User: The target is a four helix bundle protein from the Patescibacteria group.

Target sequence: MEDKNKKYINSFSDLDVYQRLSRLRKVVLIKIIVKLPKEERYDLIDQMRRACKAACAILAEGFAKRFQINHWKKYLTDVIGECNEMIDHLTVVQDIYSEYVNKDSIQIIKNEYEIAIKQLVTLGKSWISYHQNK

Starting minibinder sequence: SKKRYKVASKIFDIILDIIEEALKDGDKLDEEEIKAEALAEIKEELAEDDDDDDDDDDDDDISEDYLEDVADDLAEIAVDIVEAKKKKKQ

Predicted complex (target, then binder):
Amino acid sequence: MEDKNKKYINSFSDLDVYQRLSRLRKVVLIKIIVKLPKEERYDLIDQMRRACKAACAILAEGFAKRFQINHWKKYLTDVIGECNEMIDHLTVVQDIYSEYVNKDSIQIIKNEYEIAIKQLVTLGKSWISYHQNK
Amino acid sequence: SKKRYKVASKIFDIILDIIEEALKDGDKLDEEEIKAEALAEIKEELAEDDDDDDDDDDDDDISEDYLEDVADDLAEIAVDIVEAKKKKKQ
Repeated sequence: MEDKNKKYINSFSDLDVYQRLSRLRKVVLIKIIVKLPKEERYDLIDQMRRACKAACAILAEGFAKRFQINHWKKYLTDVIGECNEMIDHLTVVQDIYSEYVNKDSIQIIKNEYEIAIKQLVTLGKSWISYHQNK
Repeated sequence: SKKRYKVASKIFDIILDIIEEALKDGDKLDEEEIKAEALAEIKEELAEDDDDDDDDDDDDDISEDYLEDVADDLAEIAVDIVEAKKKKKQ
């Protein structure tokens, strides 16, 4: 029997960028927003909770539709939008709530979202190039 | 500060390396073990770096509490990797 540990992409969860976004979602939900003050519960906290989850969910949905190139491109663009929204929210955390959350940890998390954006751009370009070179 | 950020970034790199080694070796990952190993390694690196900068910017006290705070924020990443590894067992 042949070993199936090769790097073939069979599911959205095999995508490096999905794994990165999934890790970021967990850090935000478990370590970051729980430290923010309660007055943000229905504002900044709610927005961050929704955006970090949306980045993963939209990517997963887009993967299912990836063979329709216009759909794939749209979903990838939407994921990038959610990543930018998270970067903006984390900037608010860093600038306003650094007494609650370590600002250096926040900067690292922001950098990880920037890397995810670069991975999403590359993923979109790779997919387009492959299908255009039939 | 810049020195604190460089240390925090290094802690994150160490955590990622520990996760990659554990995946390669098939080891189980426990968040508390990852934090402890990363803290031990960063403390060792800081002790070897008795160098140059002097650094000690007064606001840049690299306390053990600071190191633990950063490691705690970032070590949760490992849980997802262990879960992904379990799904590959079939």

Advisor: All structures and binding effects here are predictions, not measurements, and may be mistaken.

User: Would E to L at position 76, D to E at 80 and K to A at 87 strengthen the binder's grip?

Advisor: Yes, predicted binding strengthens, making this the best design so far. On the binder's third helix, L76 gives up a salt bridge to target K26 but adds packing against I30, which may suit a nonpolar side chain. E80 still touches target K26 but loses its salt bridge and R23 contact; position 87 stays off the interface. No replacement can be credited alone.

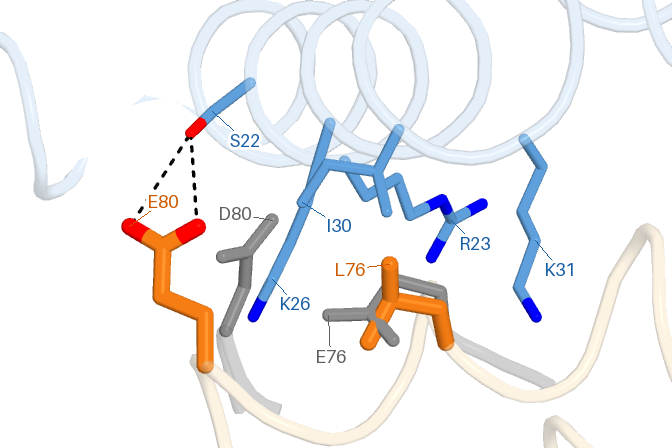
E to L at position 76 and D to E at 80 near target K26, I30 and K31, with old side chains gray, new ones orange and target residues blue. Only one of the repeated predictions is pictured each time, with dashes for its possible hydrogen bonds; some don't hold up in repeat predictions, and the text doesn't count them.

User: Would you expect L to P at position 16 to loosen the hold?

Advisor: Yes, the modelled hold loosens, so L16 stays. Neither residue steadily contacts the target; proline probably disturbs the binder's first helix.

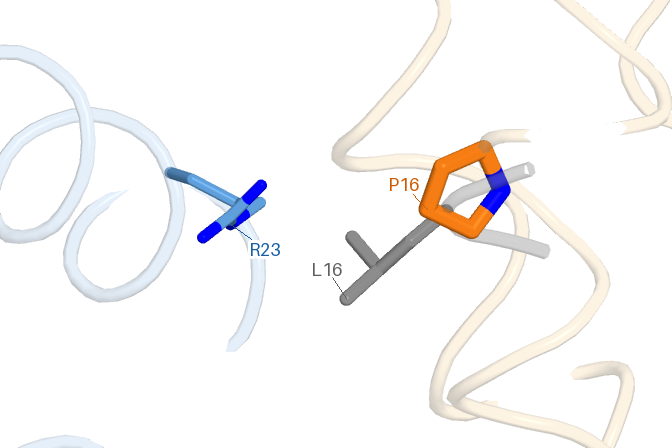
L to P at position 16, with target R23.

User: Is I to L at position 77 likely to make the binder stickier?

Advisor: Yes, it is predicted to be stickier, and L77 is kept. Both residues rest against target R23 and V27, but binder V70, D72 and L74 now reach target N102, K35 and S105 respectively, while F12 loses target E112. Leucine's shape may seat the helix better.

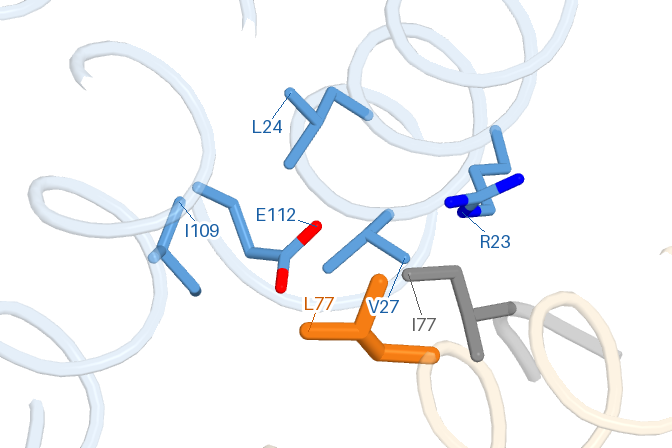
I to L at position 77 near target R23 and V27.

User: Do F to L at position 12 and D to V at 73 leave affinity intact?

Advisor: No, predicted affinity drops sharply, and neither is kept. The smaller L12 loses target I108. V73 touches target I32 and S105 but cannot form aspartate's salt bridge to K35 or hydrogen bond to S105.

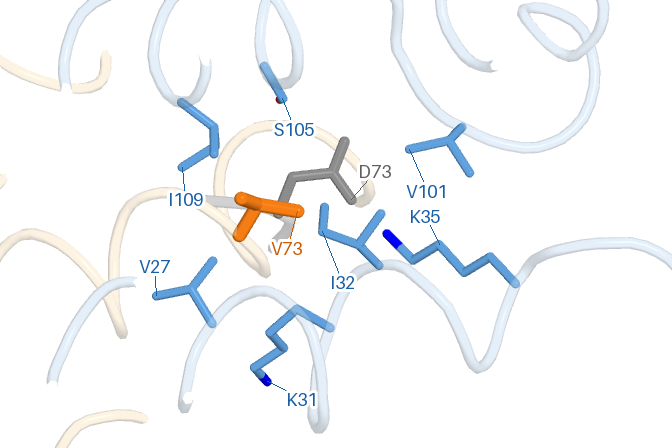
D to V at position 73 near target I32, K35 and S105.

User: Classify D to A at position 73, L to F at 77 and K to L at 88: enhancing, neutral or detrimental?

Advisor: Strongly detrimental in the prediction, so the best design so far stands. F77 additionally reaches target L24, I109 and E112, but A73 and L88 forfeit salt bridges to target K35 and D16. The extra packing apparently cannot compensate.

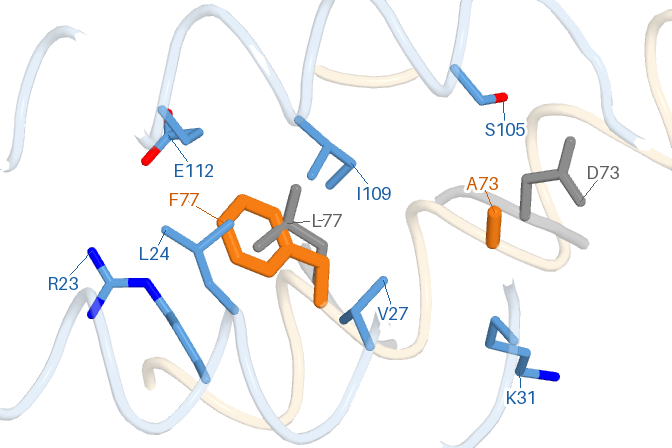
L to F at position 77 and D to A at 73 near target L24, S105 and I109.

User: Would D to S at position 69 strengthen the grip?

Advisor: No, computed binding stays roughly where it was, and D69 remains. Serine adds a hydrogen bond to target loop residue N102 where aspartate has no steady partner, without evident benefit.

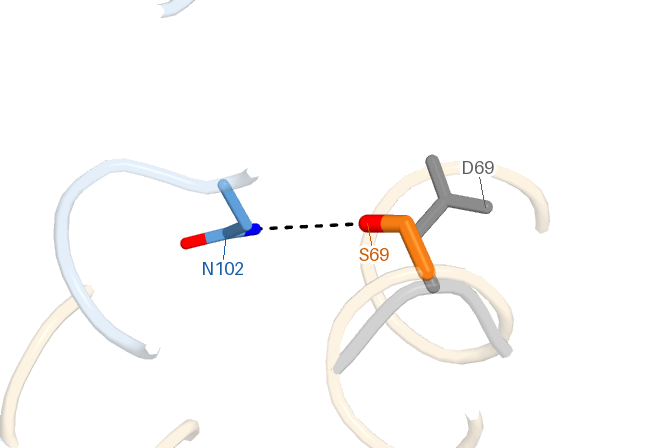
D to S at position 69 near target N102.

User: Would you expect E to K at position 83 and A to E at 84 to loosen the hold?

Advisor: No, the predicted hold tightens, and both carry forward. A84 only grazes target R23, whereas E84 forms a salt bridge with it and also lies against Q19. That charge pairing is a plausible cause, though K83, away from the interface, changes too.

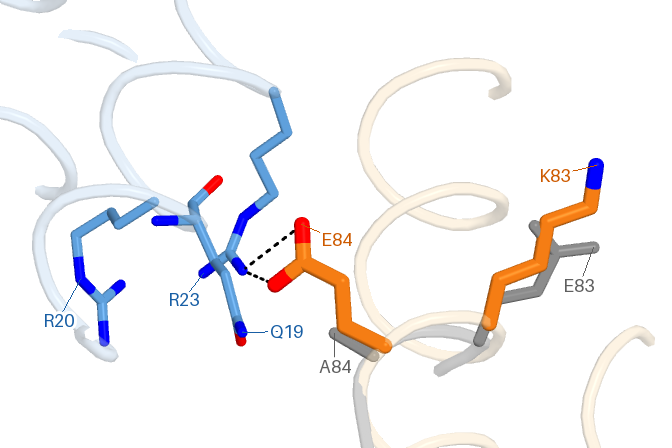
A to E at position 84 and E to K at 83 near target Q19 and R23.

User: Are V to N at position 70, L to Y at 74 and I to Q at 81 likely to make it stickier?

Advisor: No, it is predicted to be far less sticky and is discarded. Beforehand, V70 meets target N102, L74 covers S105, I108 and I109, and I81 meets R23. More polar side chains may spoil that packing, but this mutant cannot be placed reliably.

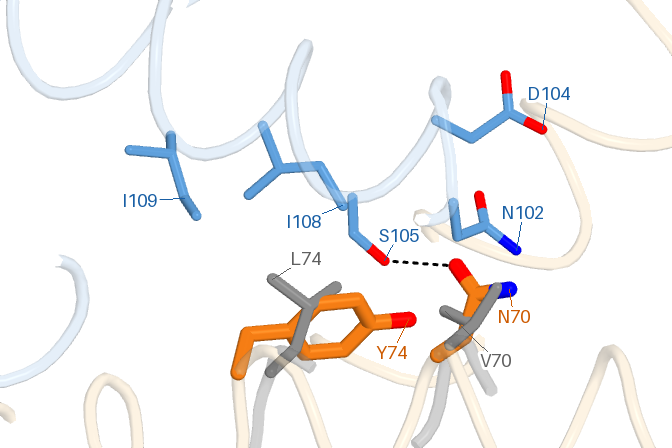
L to Y at position 74 and V to N at 70, with target N102, S105 and I108.

User: Do Y to Q at position 5 and E to D at 80 leave affinity intact?

Advisor: No, computed affinity falls steeply, so neither stays. Without tyrosine's ring and hydroxyl, Q5 loses packing against target I108 and a hydrogen bond to N111. The shorter D80 retains the salt bridge E80 now makes with target K26, but no longer packs against it.

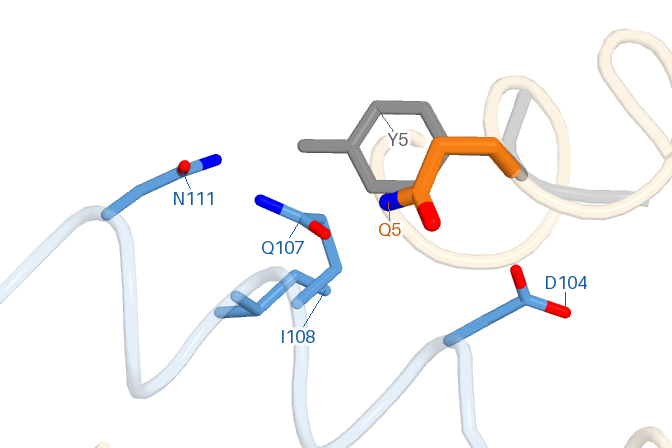
Y to Q at position 5 near target Q107, I108 and N111.

User: How would you classify F to H at position 12, D to Y at 73 and L to I at 77?

Advisor: Highly detrimental to predicted affinity, and all are dropped. The mutant alters a contact with target I108, removes a charge facing K35 and reverses the favorable leucine replacement. Its placement is too uncertain to describe new contacts.

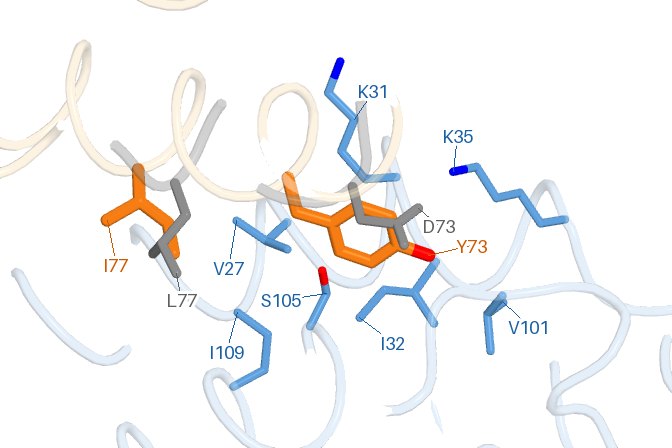
D to Y at position 73 and L to I at 77, with target V27, K35 and S105.

User: Would L to Y at position 74 and K to A at 88 strengthen the grip?

Advisor: No, the modelled grip weakens greatly, and neither is kept. Tyrosine may crowd leucine's spot beside target I108 and I109, while alanine cannot reproduce lysine's bonds to target D16 and Q19. No dependable bound arrangement emerges to confirm this.

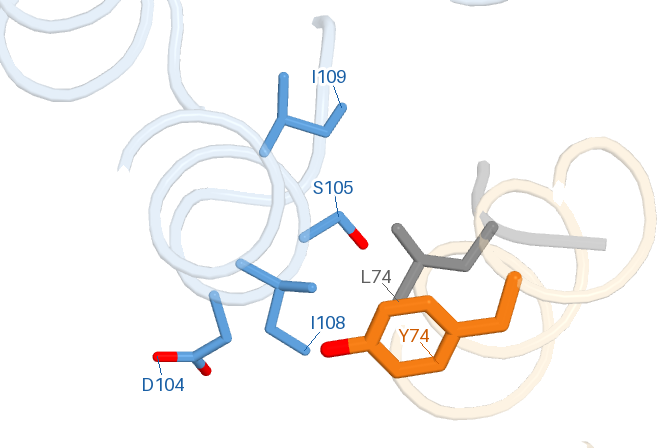
L to Y at position 74, laid onto the earlier design's pose beside target S105, I108 and I109.

User: Would you expect E to R at position 31 and L to F at 74 to loosen the hold?

Advisor: Yes, the predicted hold loosens greatly, so both are rejected. On the binder's second helix, R31 turns a salt bridge with target K31 into a meeting of positive charges. F74 keeps leucine's partners, but binder D72 loses bonds to target K31 and K35. Repulsion, bulk or both may be responsible.

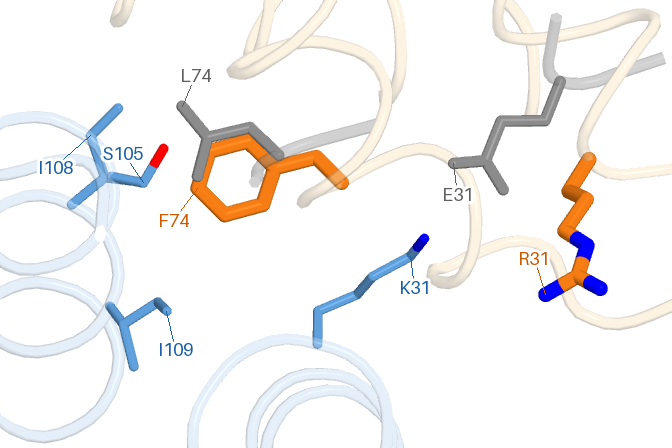
L to F at position 74 and E to R at 31 near target K31, I108 and I109.

User: Is D to V at position 73 alone likely to make it stickier?

Advisor: No, it is predicted to be much less sticky, so D73 stays. Aspartate pairs with target K35 and hydrogen-bonds to S105 and the N102 backbone; valine merely brushes V27 and S105. Binder Y5 and F12 also lose target I108, suggesting that D73 positions the wider interface.

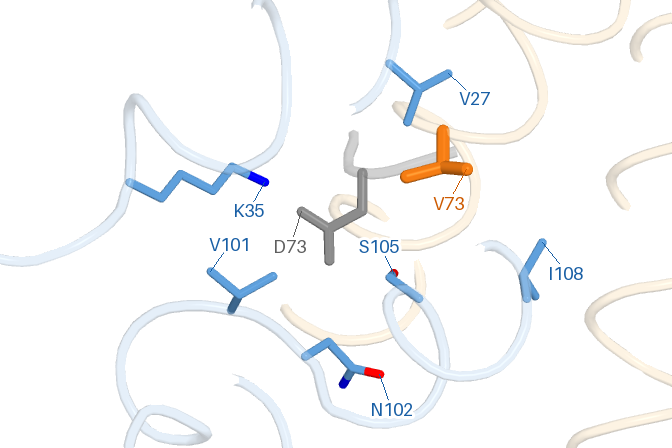
D to V at position 73 near target K35, N102 and S105.

User: Do E to Q at position 80 and E to I at 84 leave affinity intact?

Advisor: No, expected affinity drops heavily, and both glutamates remain. The new residues still touch target R23, but the salt bridges to K26 and R23 vanish. This positive patch seems to favor acidic partners.

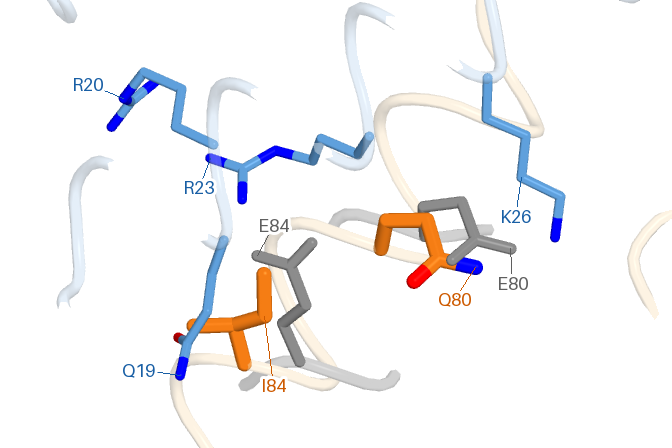
E to I at position 84 and E to Q at 80 near target Q19, R23 and K26.

User: Are D to L at position 73 and I to W at 81 enhancing, neutral or detrimental?

Advisor: Severely detrimental, as modelled, so neither carries forward. Leucine cannot supply D73's polar bonds, and tryptophan may be too large beside target R23. With no trustworthy placement, the new contacts are unknown.

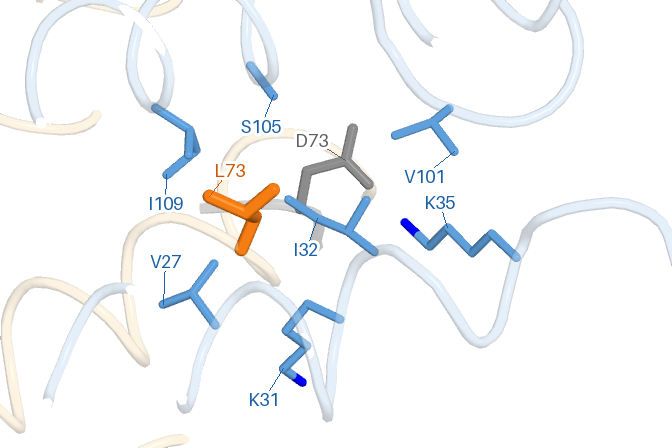
D to L at position 73, with target K35 and S105.

User: Would L to M at position 76 and I to Q at 81 strengthen the grip?

Advisor: No, the predicted grip weakens, and the best design so far stands. M76 keeps leucine's partners and Q81 adds a hydrogen bond to target R23. However, binder E84 loses packing against target R23, and F12 against I108, perhaps outweighing that bond.

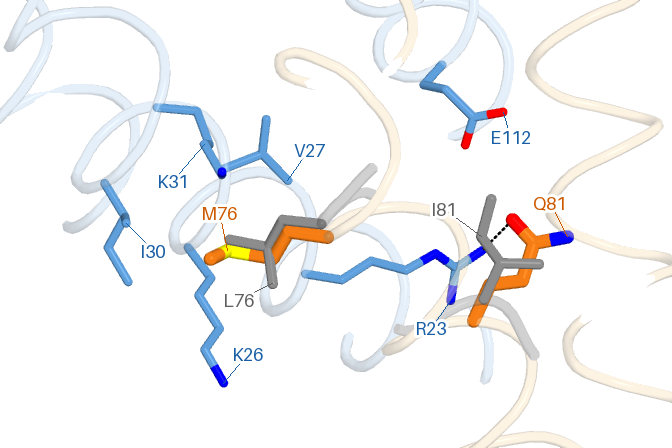
L to M at position 76 and I to Q at 81 near target R23, V27 and I30.

User: Would you expect S to N at position 9 and A to V at 75 to loosen the hold?

Advisor: No, the computed hold tightens, and both are kept. N9 settles against target I108, which serine only skims, and V75 just reaches target K31. Fuller packing may offset binder D72's lost backbone hydrogen bond to K31, though neither replacement is tested alone.

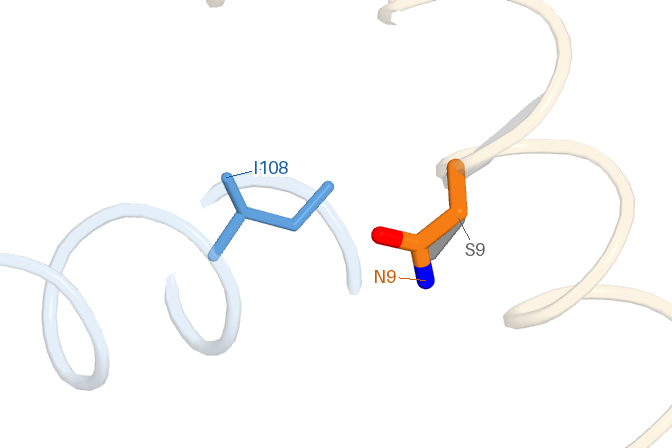
S to N at position 9 near target I108.

User: Which design is best overall, and what does this target want?

Advisor: That last mutant, which is predicted to bind far better than the starting design.

Final sequence: SKKRYKVANKIFDIILDIIEEALKDGDKLDEEEIKAEALAEIKEELAEDDDDDDDDDDDDDISEDYLEDVADDLVLLAVEIVKEKKAKKQ

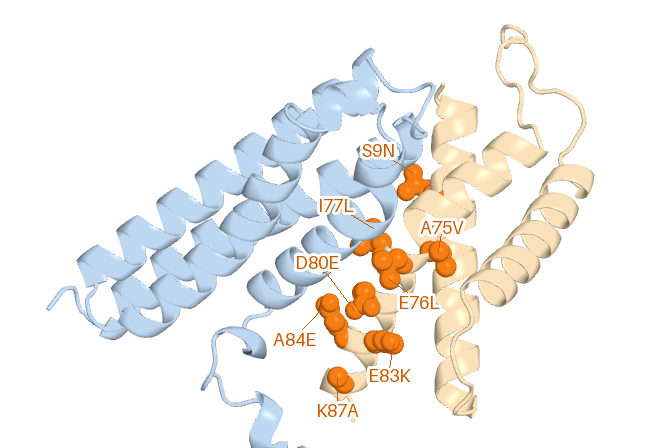
The final complex, with the target pale blue, the binder pale orange and side chains that differ from the start as orange spheres.

The predictions favor acidic binder residues facing the target's positive charges: E31 at K31, D72 at K31 and K35, E80 at K26, and E84 at R23. The clearest case is D73, which links target K35, N102 and S105. Binder K88 supplies the opposite charge for target D16.

They also favor moderately sized nonpolar side chains along the third helix: L74 against target I108 and I109, L76 and L77 around V27, and I81 against R23. From the first helix, N9 and F12 cover target I108 while Y5 bonds to N111.

They disfavor removing D73's charge or putting proline in the first helix. Aromatic residues at binder position 74, arginine at 31 and neutral residues at 80 and 84 also look worth avoiding, though that evidence comes only from combined replacements.